Student: Which surface does this minibinder cover? The target is the UPF0179 protein Msp_0996 from Methanobacteriaceae, possibly just one domain of it.

Target sequence: MITLIGTSLAKKGLVFIFYGGSSKCESCRFNRTCLNLEKGRKYIITNVKKVTHKCPLHKNGRVQTVEVEPATIRTAVETKKAYKGSTIIFRNPTCVCECENHDICYPEGLYNDDKCQIEEIGPELVCKNGRNLTEVILSH

Starting binder: QKYREIYDAVLEVARQEGIRYDITIEELRKILRRMVRLERKGKKWKSKREMKKRVRKIIKKIVN

Computed backbone of the complex, before any changes:
Amino acid sequence: MITLIGTSLAKKGLVFIFYGGSSKCESCRFNRTCLNLEKGRKYIITNVKKVTHKCPLHKNGRVQTVEVEPATIRTAVETKKAYKGSTIIFRNPTCVCECENHDICYPEGLYNDDKCQIEEIGPELVCKNGRNLTEVILSH
Amino acid sequence: QKYREIYDAVLEVARQEGIRYDITIEELRKILRRMVRLERKGKKWKSKREMKKRVRKIIKKIVN
Repeated sequence: MITLIGTSLAKKGLVFIFYGGSSKCESCRFNRTCLNLEKGRKYIITNVKKVTHKCPLHKNGRVQTVEVEPATIRTAVETKKAYKGSTIIFRNPTCVCECENHDICYPEGLYNDDKCQIEEIGPELVCKNGRNLTEVILSH
Repeated sequence: QKYREIYDAVLEVARQEGIRYDITIEELRKILRRMVRLERKGKKWKSKREMKKRVRKIIKKIVN
């Protein structure tokens, strides 16, 4: 998939969240290319093209053509559900504790009721609330 | 659902500011952690507007 991203972010292997466009993008000739992603979803840059264009909305005033694909997402699931190739329905945690597992338990790029496939199984996590959790890599 | 509201508010402000600052995923995570910490400490947001105002302050502090 081809999109445009700020030149400061245009590196192969970079993972980002698509935030959407501004109202000024409605009249932009690059609207369909810049805004061809799903808001709040996580993507990875697989290739960086040499072509750039002016865009005063971005930090360096330029956007760069890149190839992207949906990123896999590292998160935690109940250990009893953690098996490779299975499908799960994502639900945000209800935990109120701050802990070292925050980024894993509150992954970016997923919404409640998303159907995800478990691509990889990682280690079991230590949960302060006594939950049996295993780290997984999801695809959406 | 409180986290979803926080996430959506952060994304909307990041949309408004992030095009200008090209906010990275690492910066986004810092912003989310700060907002969740406020919620955990008992902050009750009167409106989405109040929540977004706090997000903007946090973005200005984290994103240079």

Tutor: Two binder helices and their connecting loop cover a nonpolar patch formed by target Val15, Ile17 and Tyr19, along with nearby loops and an acidic stretch bearing target Glu98, Asp103 and Glu108. Every structure, gain, loss and unchanged result here is a computational estimate, not a measurement.

Student: What does Tyr7→Leu do in the binder's first helix?

Tutor: It is computed to be unfavorable. Tyrosine hydrogen-bonds to the backbone of target Gly40 and Gly109 and rests against Tyr111. Leucine, lacking both ring and hydroxyl, finds no lasting contact.

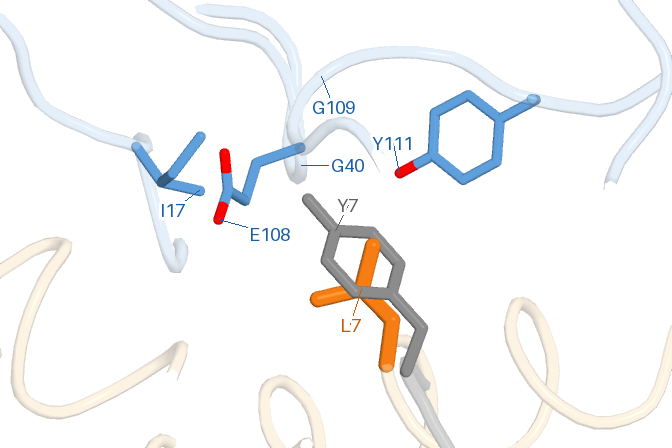
Tyr7→Leu near target Gly40, Gly109 and Tyr111, with the old side chain gray, the new one orange and target residues blue. These views use one predicted model apiece and draw its polar contacts as dashes; the text counts only contacts that most of the models share.

Student: And Leu28→Lys, in the second helix?

Tutor: That is computed to be strongly unfavorable. Packing against target Ile17 and Tyr19 gives way to a salt bridge with Glu108, and the binder shifts. The charge pair apparently cannot replace the nonpolar contact.

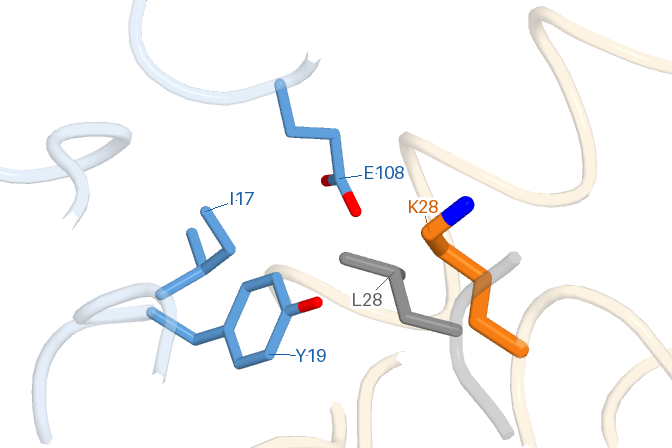
Leu28→Lys beside target Ile17, Tyr19 and Glu108.

Student: What about Ile25→Leu, earlier in that helix?

Tutor: Computed to be favorable, this mutant becomes the current lead. Both isomers touch target Val15 and Lys42, but leucine trades Ile17 for Glu108, while binder Arg40 gains a hydrogen bond to the target's Cys97 backbone. The different branching may fit better.

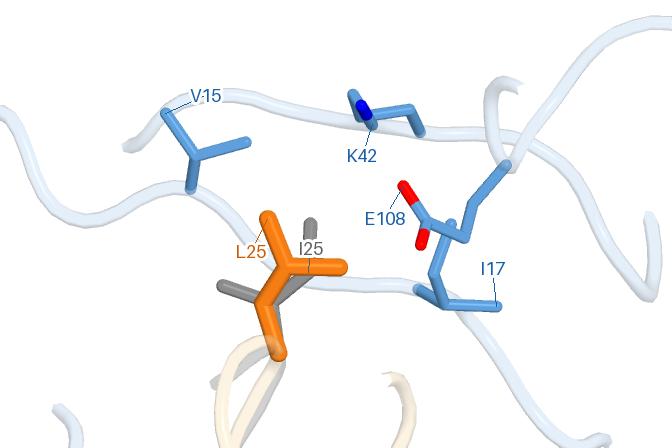
Ile25→Leu among target Val15, Ile17, Lys42 and Glu108.

Student: How does Leu28→Ala fare?

Tutor: It is computed to be very unfavorable, with no reliable binding arrangement. A methyl group is probably too short to reach target Ile17 and Tyr19.

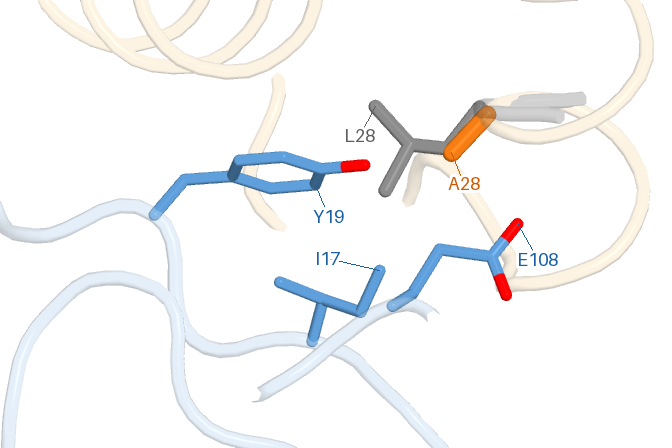
Leu28→Ala with target Ile17, Tyr19 and Glu108.

Student: And Leu28→Met?

Tutor: The computed effect is about neutral, so leucine stays. Methionine keeps target Tyr19 but loses Ile17, suggesting that another sizable nonpolar side chain can serve.

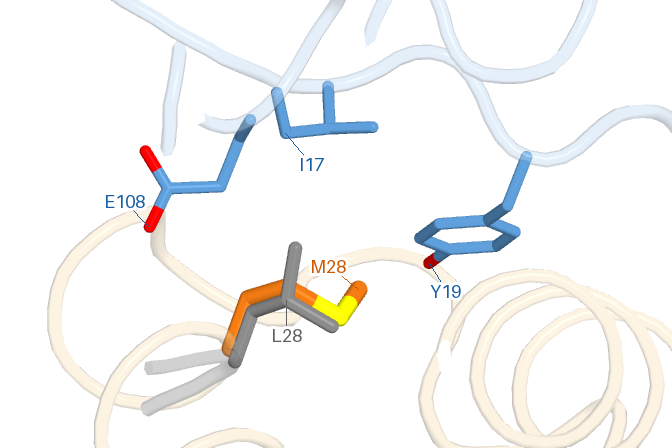
Leu28→Met near target Ile17, Tyr19 and Glu108.

Student: What comes of Ala14→Ile, in the first helix?

Tutor: This substitution is computed to be favorable and joins the current lead. Both residues lie against target Tyr19, but isoleucine plausibly covers more of the ring. Binder Arg20 also gains a backbone hydrogen bond with target Lys59.

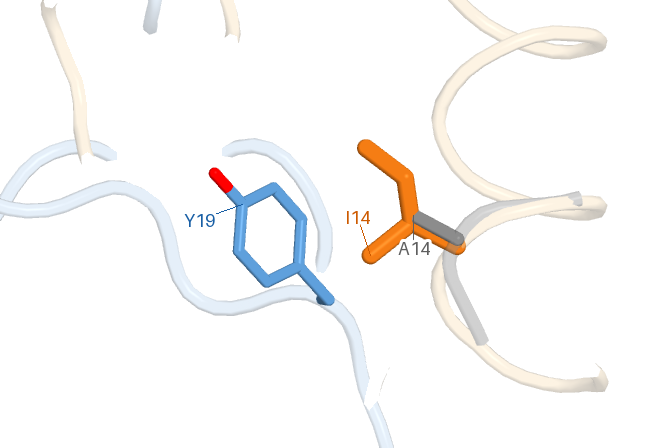
Ala14→Ile beside target Tyr19.

Student: What about Glu12→Leu with Arg33→Glu, one in each helix?

Tutor: The pair is computed to be strongly unfavorable, and the binder cannot be placed with confidence. In the current lead, these positions form salt bridges with target Lys39 and Asp103, respectively. Neither replacement can do that, and glutamate may repel Asp103, but their effects cannot be separated.

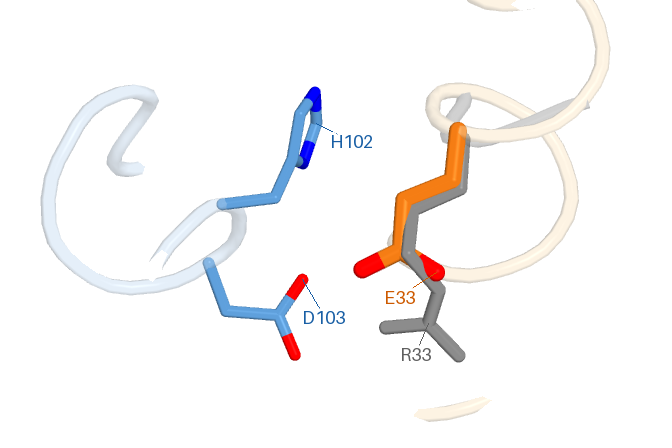
Arg33→Glu near target His102 and Asp103, with the mutant laid onto the earlier design's pose.

Student: And Asp22→Ser, in the connecting loop, with Arg33→Lys?

Tutor: Together they are computed to be highly unfavorable, leaving no dependable pose. The aspartate hydrogen-bonds to target Ser8, His58 and the Lys59 backbone, a network serine may not sustain. Lysine keeps arginine's charge, though it could still share the blame.

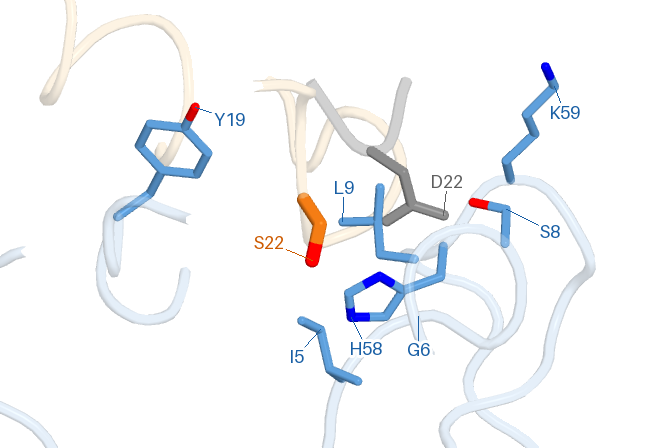
Asp22→Ser near target Ser8, His58 and Lys59, with the mutant laid onto the earlier design's pose.

Student: What does Leu11→Val do in the first helix?

Tutor: It is computed to be unfavorable. Valine still touches target Tyr19 and adds Lys39, so the contacts do not explain the decline.

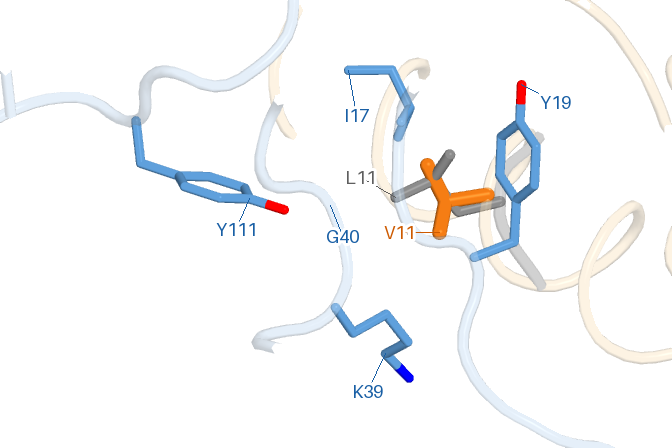
Leu11→Val near target Tyr19 and Lys39.

Student: How about Thr24→Leu, in the loop?

Tutor: That is computed to be sharply unfavorable, with the binder's placement uncertain. Threonine only grazes target Leu9 and Tyr19, so contacts explain little. Its hydroxyl might cap the start of the second helix.

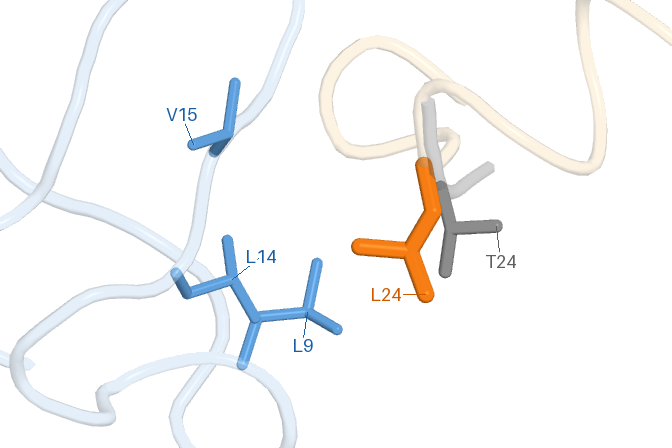
Thr24→Leu near target Leu9, Leu14 and Val15.

Student: And Arg4→Ser in the first helix with Val36→Met in the second?

Tutor: The combination is computed to be favorable, and both enter the current lead. Serine gives up arginine's packing against target Tyr111 and merely brushes Asn92 and Asn112. Where valine scarcely reaches target His102, methionine lies against both His102 and Tyr106. That reach may help, but neither substitution is tested alone.

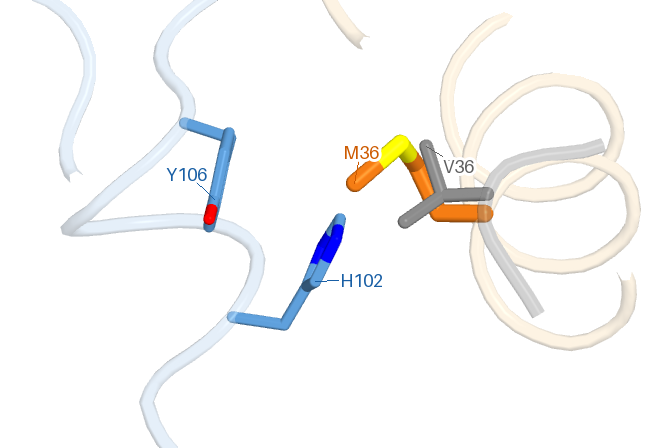
Val36→Met beside target His102 and Tyr106.

Student: What does Asp22→Ser do by itself?

Tutor: Alone, it is computed to be strongly unfavorable, again without a trustworthy pose. Short, uncharged serine presumably cannot reproduce the carboxylate's hydrogen bonds to target Ser8 and His58. This could suffice to explain the earlier double mutant.

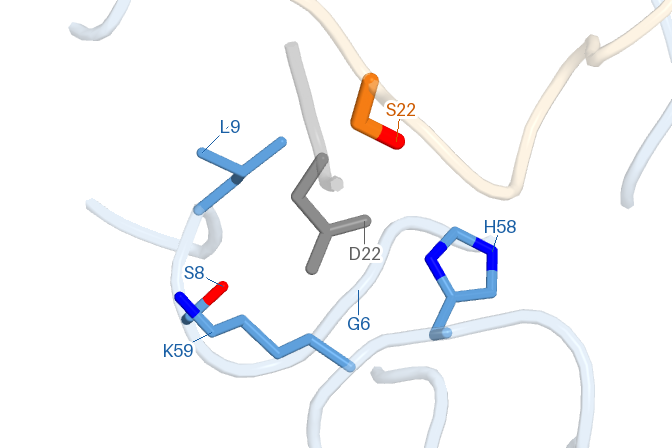
Asp22→Ser among target Ser8, Leu9, His58 and Lys59.

Student: And Arg20→Gln, late in the first helix?

Tutor: It is computed to make little difference, and arginine stays. Either residue hydrogen-bonds to target Leu57 and Lys59 backbone to backbone, which probably explains the tolerance.

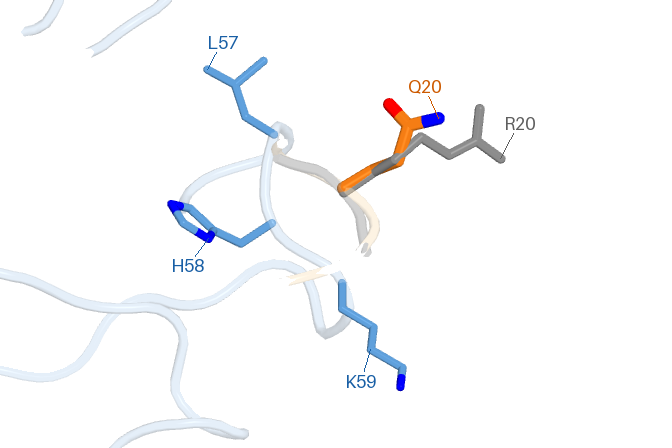
Arg20→Gln near target Leu57, His58 and Lys59.

Student: What about Tyr7→Pro?

Tutor: Proline is computed to be very unfavorable. Tyrosine's hydrogen bonds and packing disappear, and binder Tyr3 loses target Asn92 and Tyr106. Having no backbone NH, proline may also distort the helix.

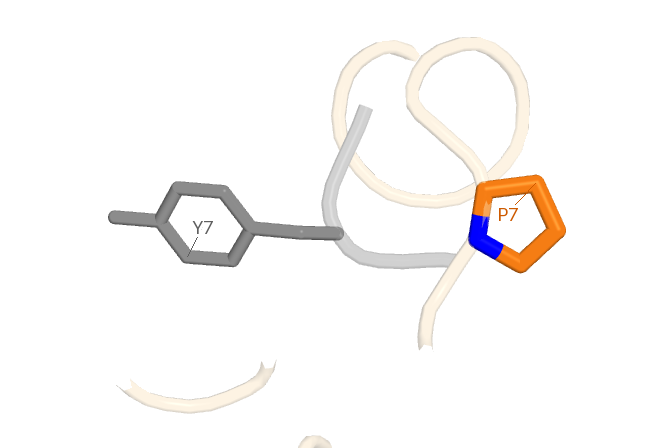
Tyr7→Pro, with the old binder laid onto the new pose and no target residue close enough to draw.

Student: How does Tyr3→Ala with Thr24→Met fare?

Tutor: This mutant is computed to be highly unfavorable, and no convincing complex emerges. Alanine removes the first-helix ring that meets target Asn92 and Tyr106, while methionine replaces the lightly contacting loop threonine. Either could be responsible.

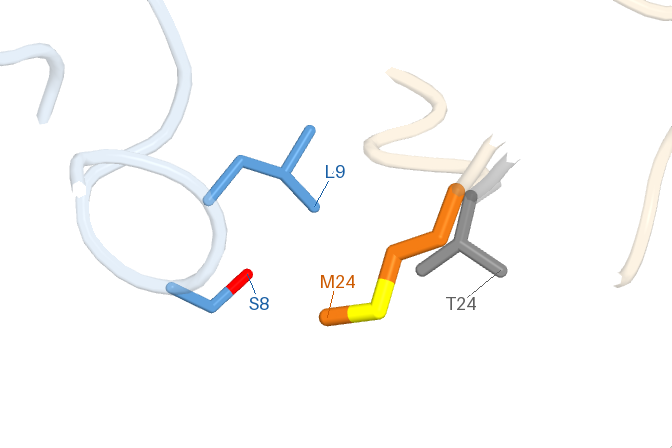
Thr24→Met near target Ser8 and Leu9, with the mutant laid onto the earlier design's pose.

Student: And Tyr7→Trp with Leu11→Tyr?

Tutor: They are computed to be unfavorable together. Tryptophan rests on target Tyr106, Pro107 and Glu108 without the hydrogen bonds to Gly40 and Gly109. Binder Tyr11 keeps target Tyr19 and adds Ile17 and Gly40. Binder Glu12, Arg15 and Ile23 lose polar links, for which the larger rings seemingly fail to compensate.

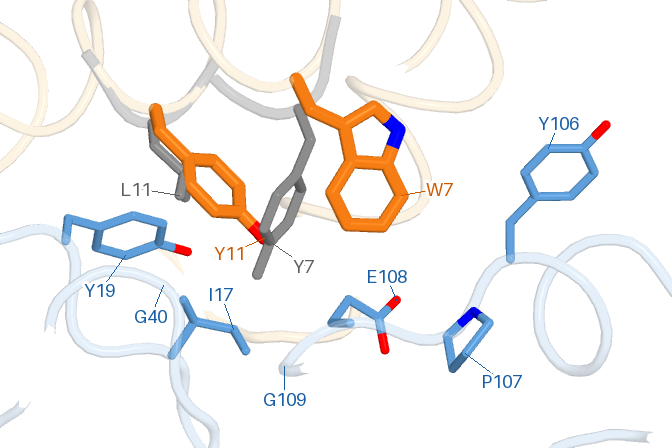
Tyr7→Trp and Leu11→Tyr among target Ile17, Tyr19, Gly40, Tyr106, Pro107 and Glu108.

Student: What does Arg37→Lys do in the second helix?

Tutor: The change is computed to be roughly neutral and is not kept. Arginine's salt bridge with target Glu98 dwindles to a glancing contact, so that bridge may contribute little.

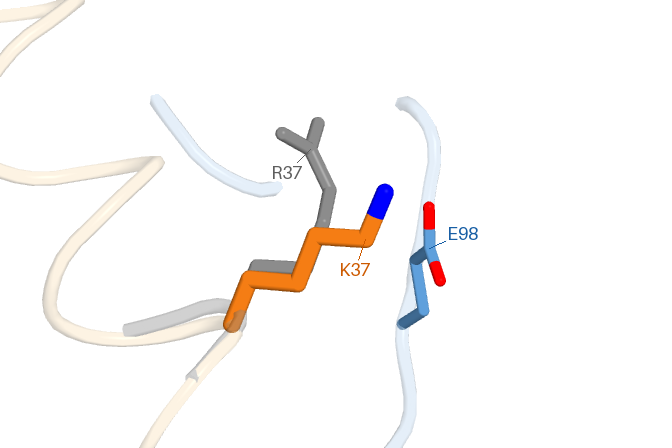
Arg37→Lys beside target Glu98.

Student: How about Leu25→His?

Tutor: Histidine is computed to be strongly unfavorable. It hydrogen-bonds to target Glu108 but gives up leucine's contacts with Val15 and Lys42. A polar ring seems poorly suited to this partly nonpolar spot.

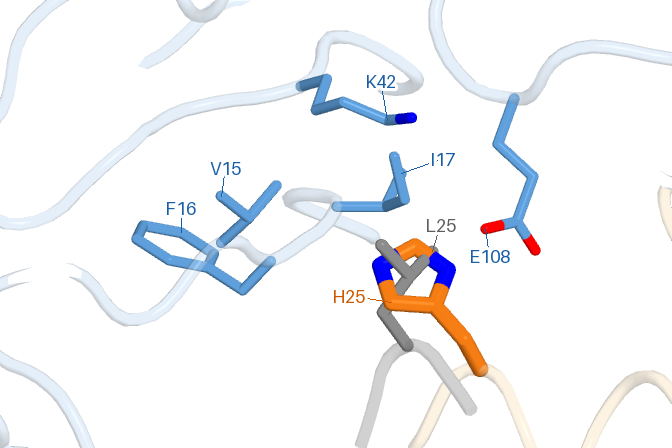
Leu25→His near target Val15, Lys42 and Glu108.

Student: And Leu25→Asp with Met36→Lys?

Tutor: That pair is computed to be very unfavorable, with no reliable placement. Charges replace the nonpolar side chains facing target Val15 and Tyr106, and aspartate may repel target Glu108. Each substitution's share is unknown.

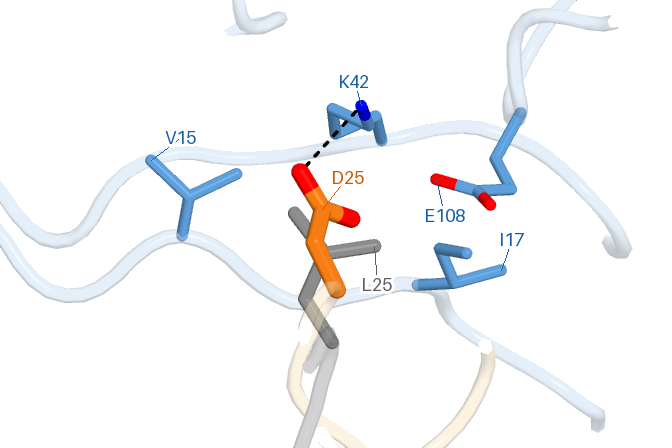
Leu25→Asp near target Val15, Ile17, Lys42 and Glu108.

Student: Which design is best overall?

Tutor: The current lead, carrying Arg4→Ser, Ala14→Ile, Ile25→Leu and Val36→Met, is computed to be far more favorable than the start, with a confidently predicted interface.

Its sequence is: QKYSEIYDAVLEVIRQEGIRYDITLEELRKILRRMMRLERKGKKWKSKREMKKRVRKIIKKIVN

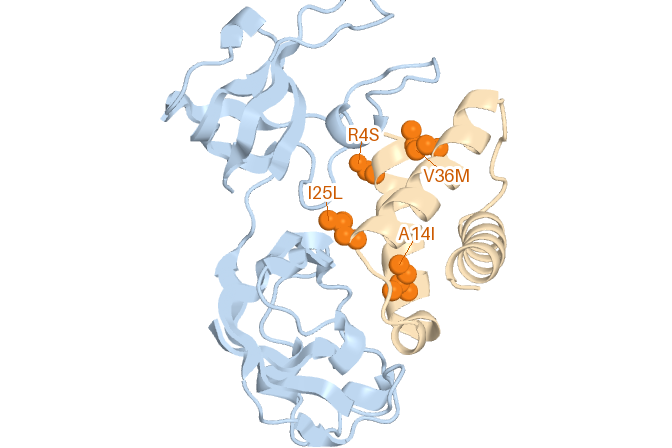
The final complex, with the target pale blue, the binder pale orange and side chains that differ from the start as orange spheres.

Student: So what does this target want from a binder?

Tutor: The predictions favor nonpolar cover over target Val15, Ile17 and Tyr19, supplied by binder Leu11, Ile14, Leu25 and leucine or methionine at 28. They also favor two hydrogen-bonding anchors: binder Tyr7, reaching the backbone of target Gly40 and Gly109, and binder Asp22, reaching target Ser8 and His58. Binder Thr24 appears worth keeping despite its slight contact.

The best model sets binder arginines against the acidic stretch and binder Met36 against target His102 and Tyr106, although Met36 is favored only as part of a pair with Ser4. Binder positions 20 and 37 tolerate glutamine and lysine, respectively. In the binder, the predictions argue against lysine or alanine at 28, histidine at 25, valine at 11, leucine at 24, and giving up either anchor.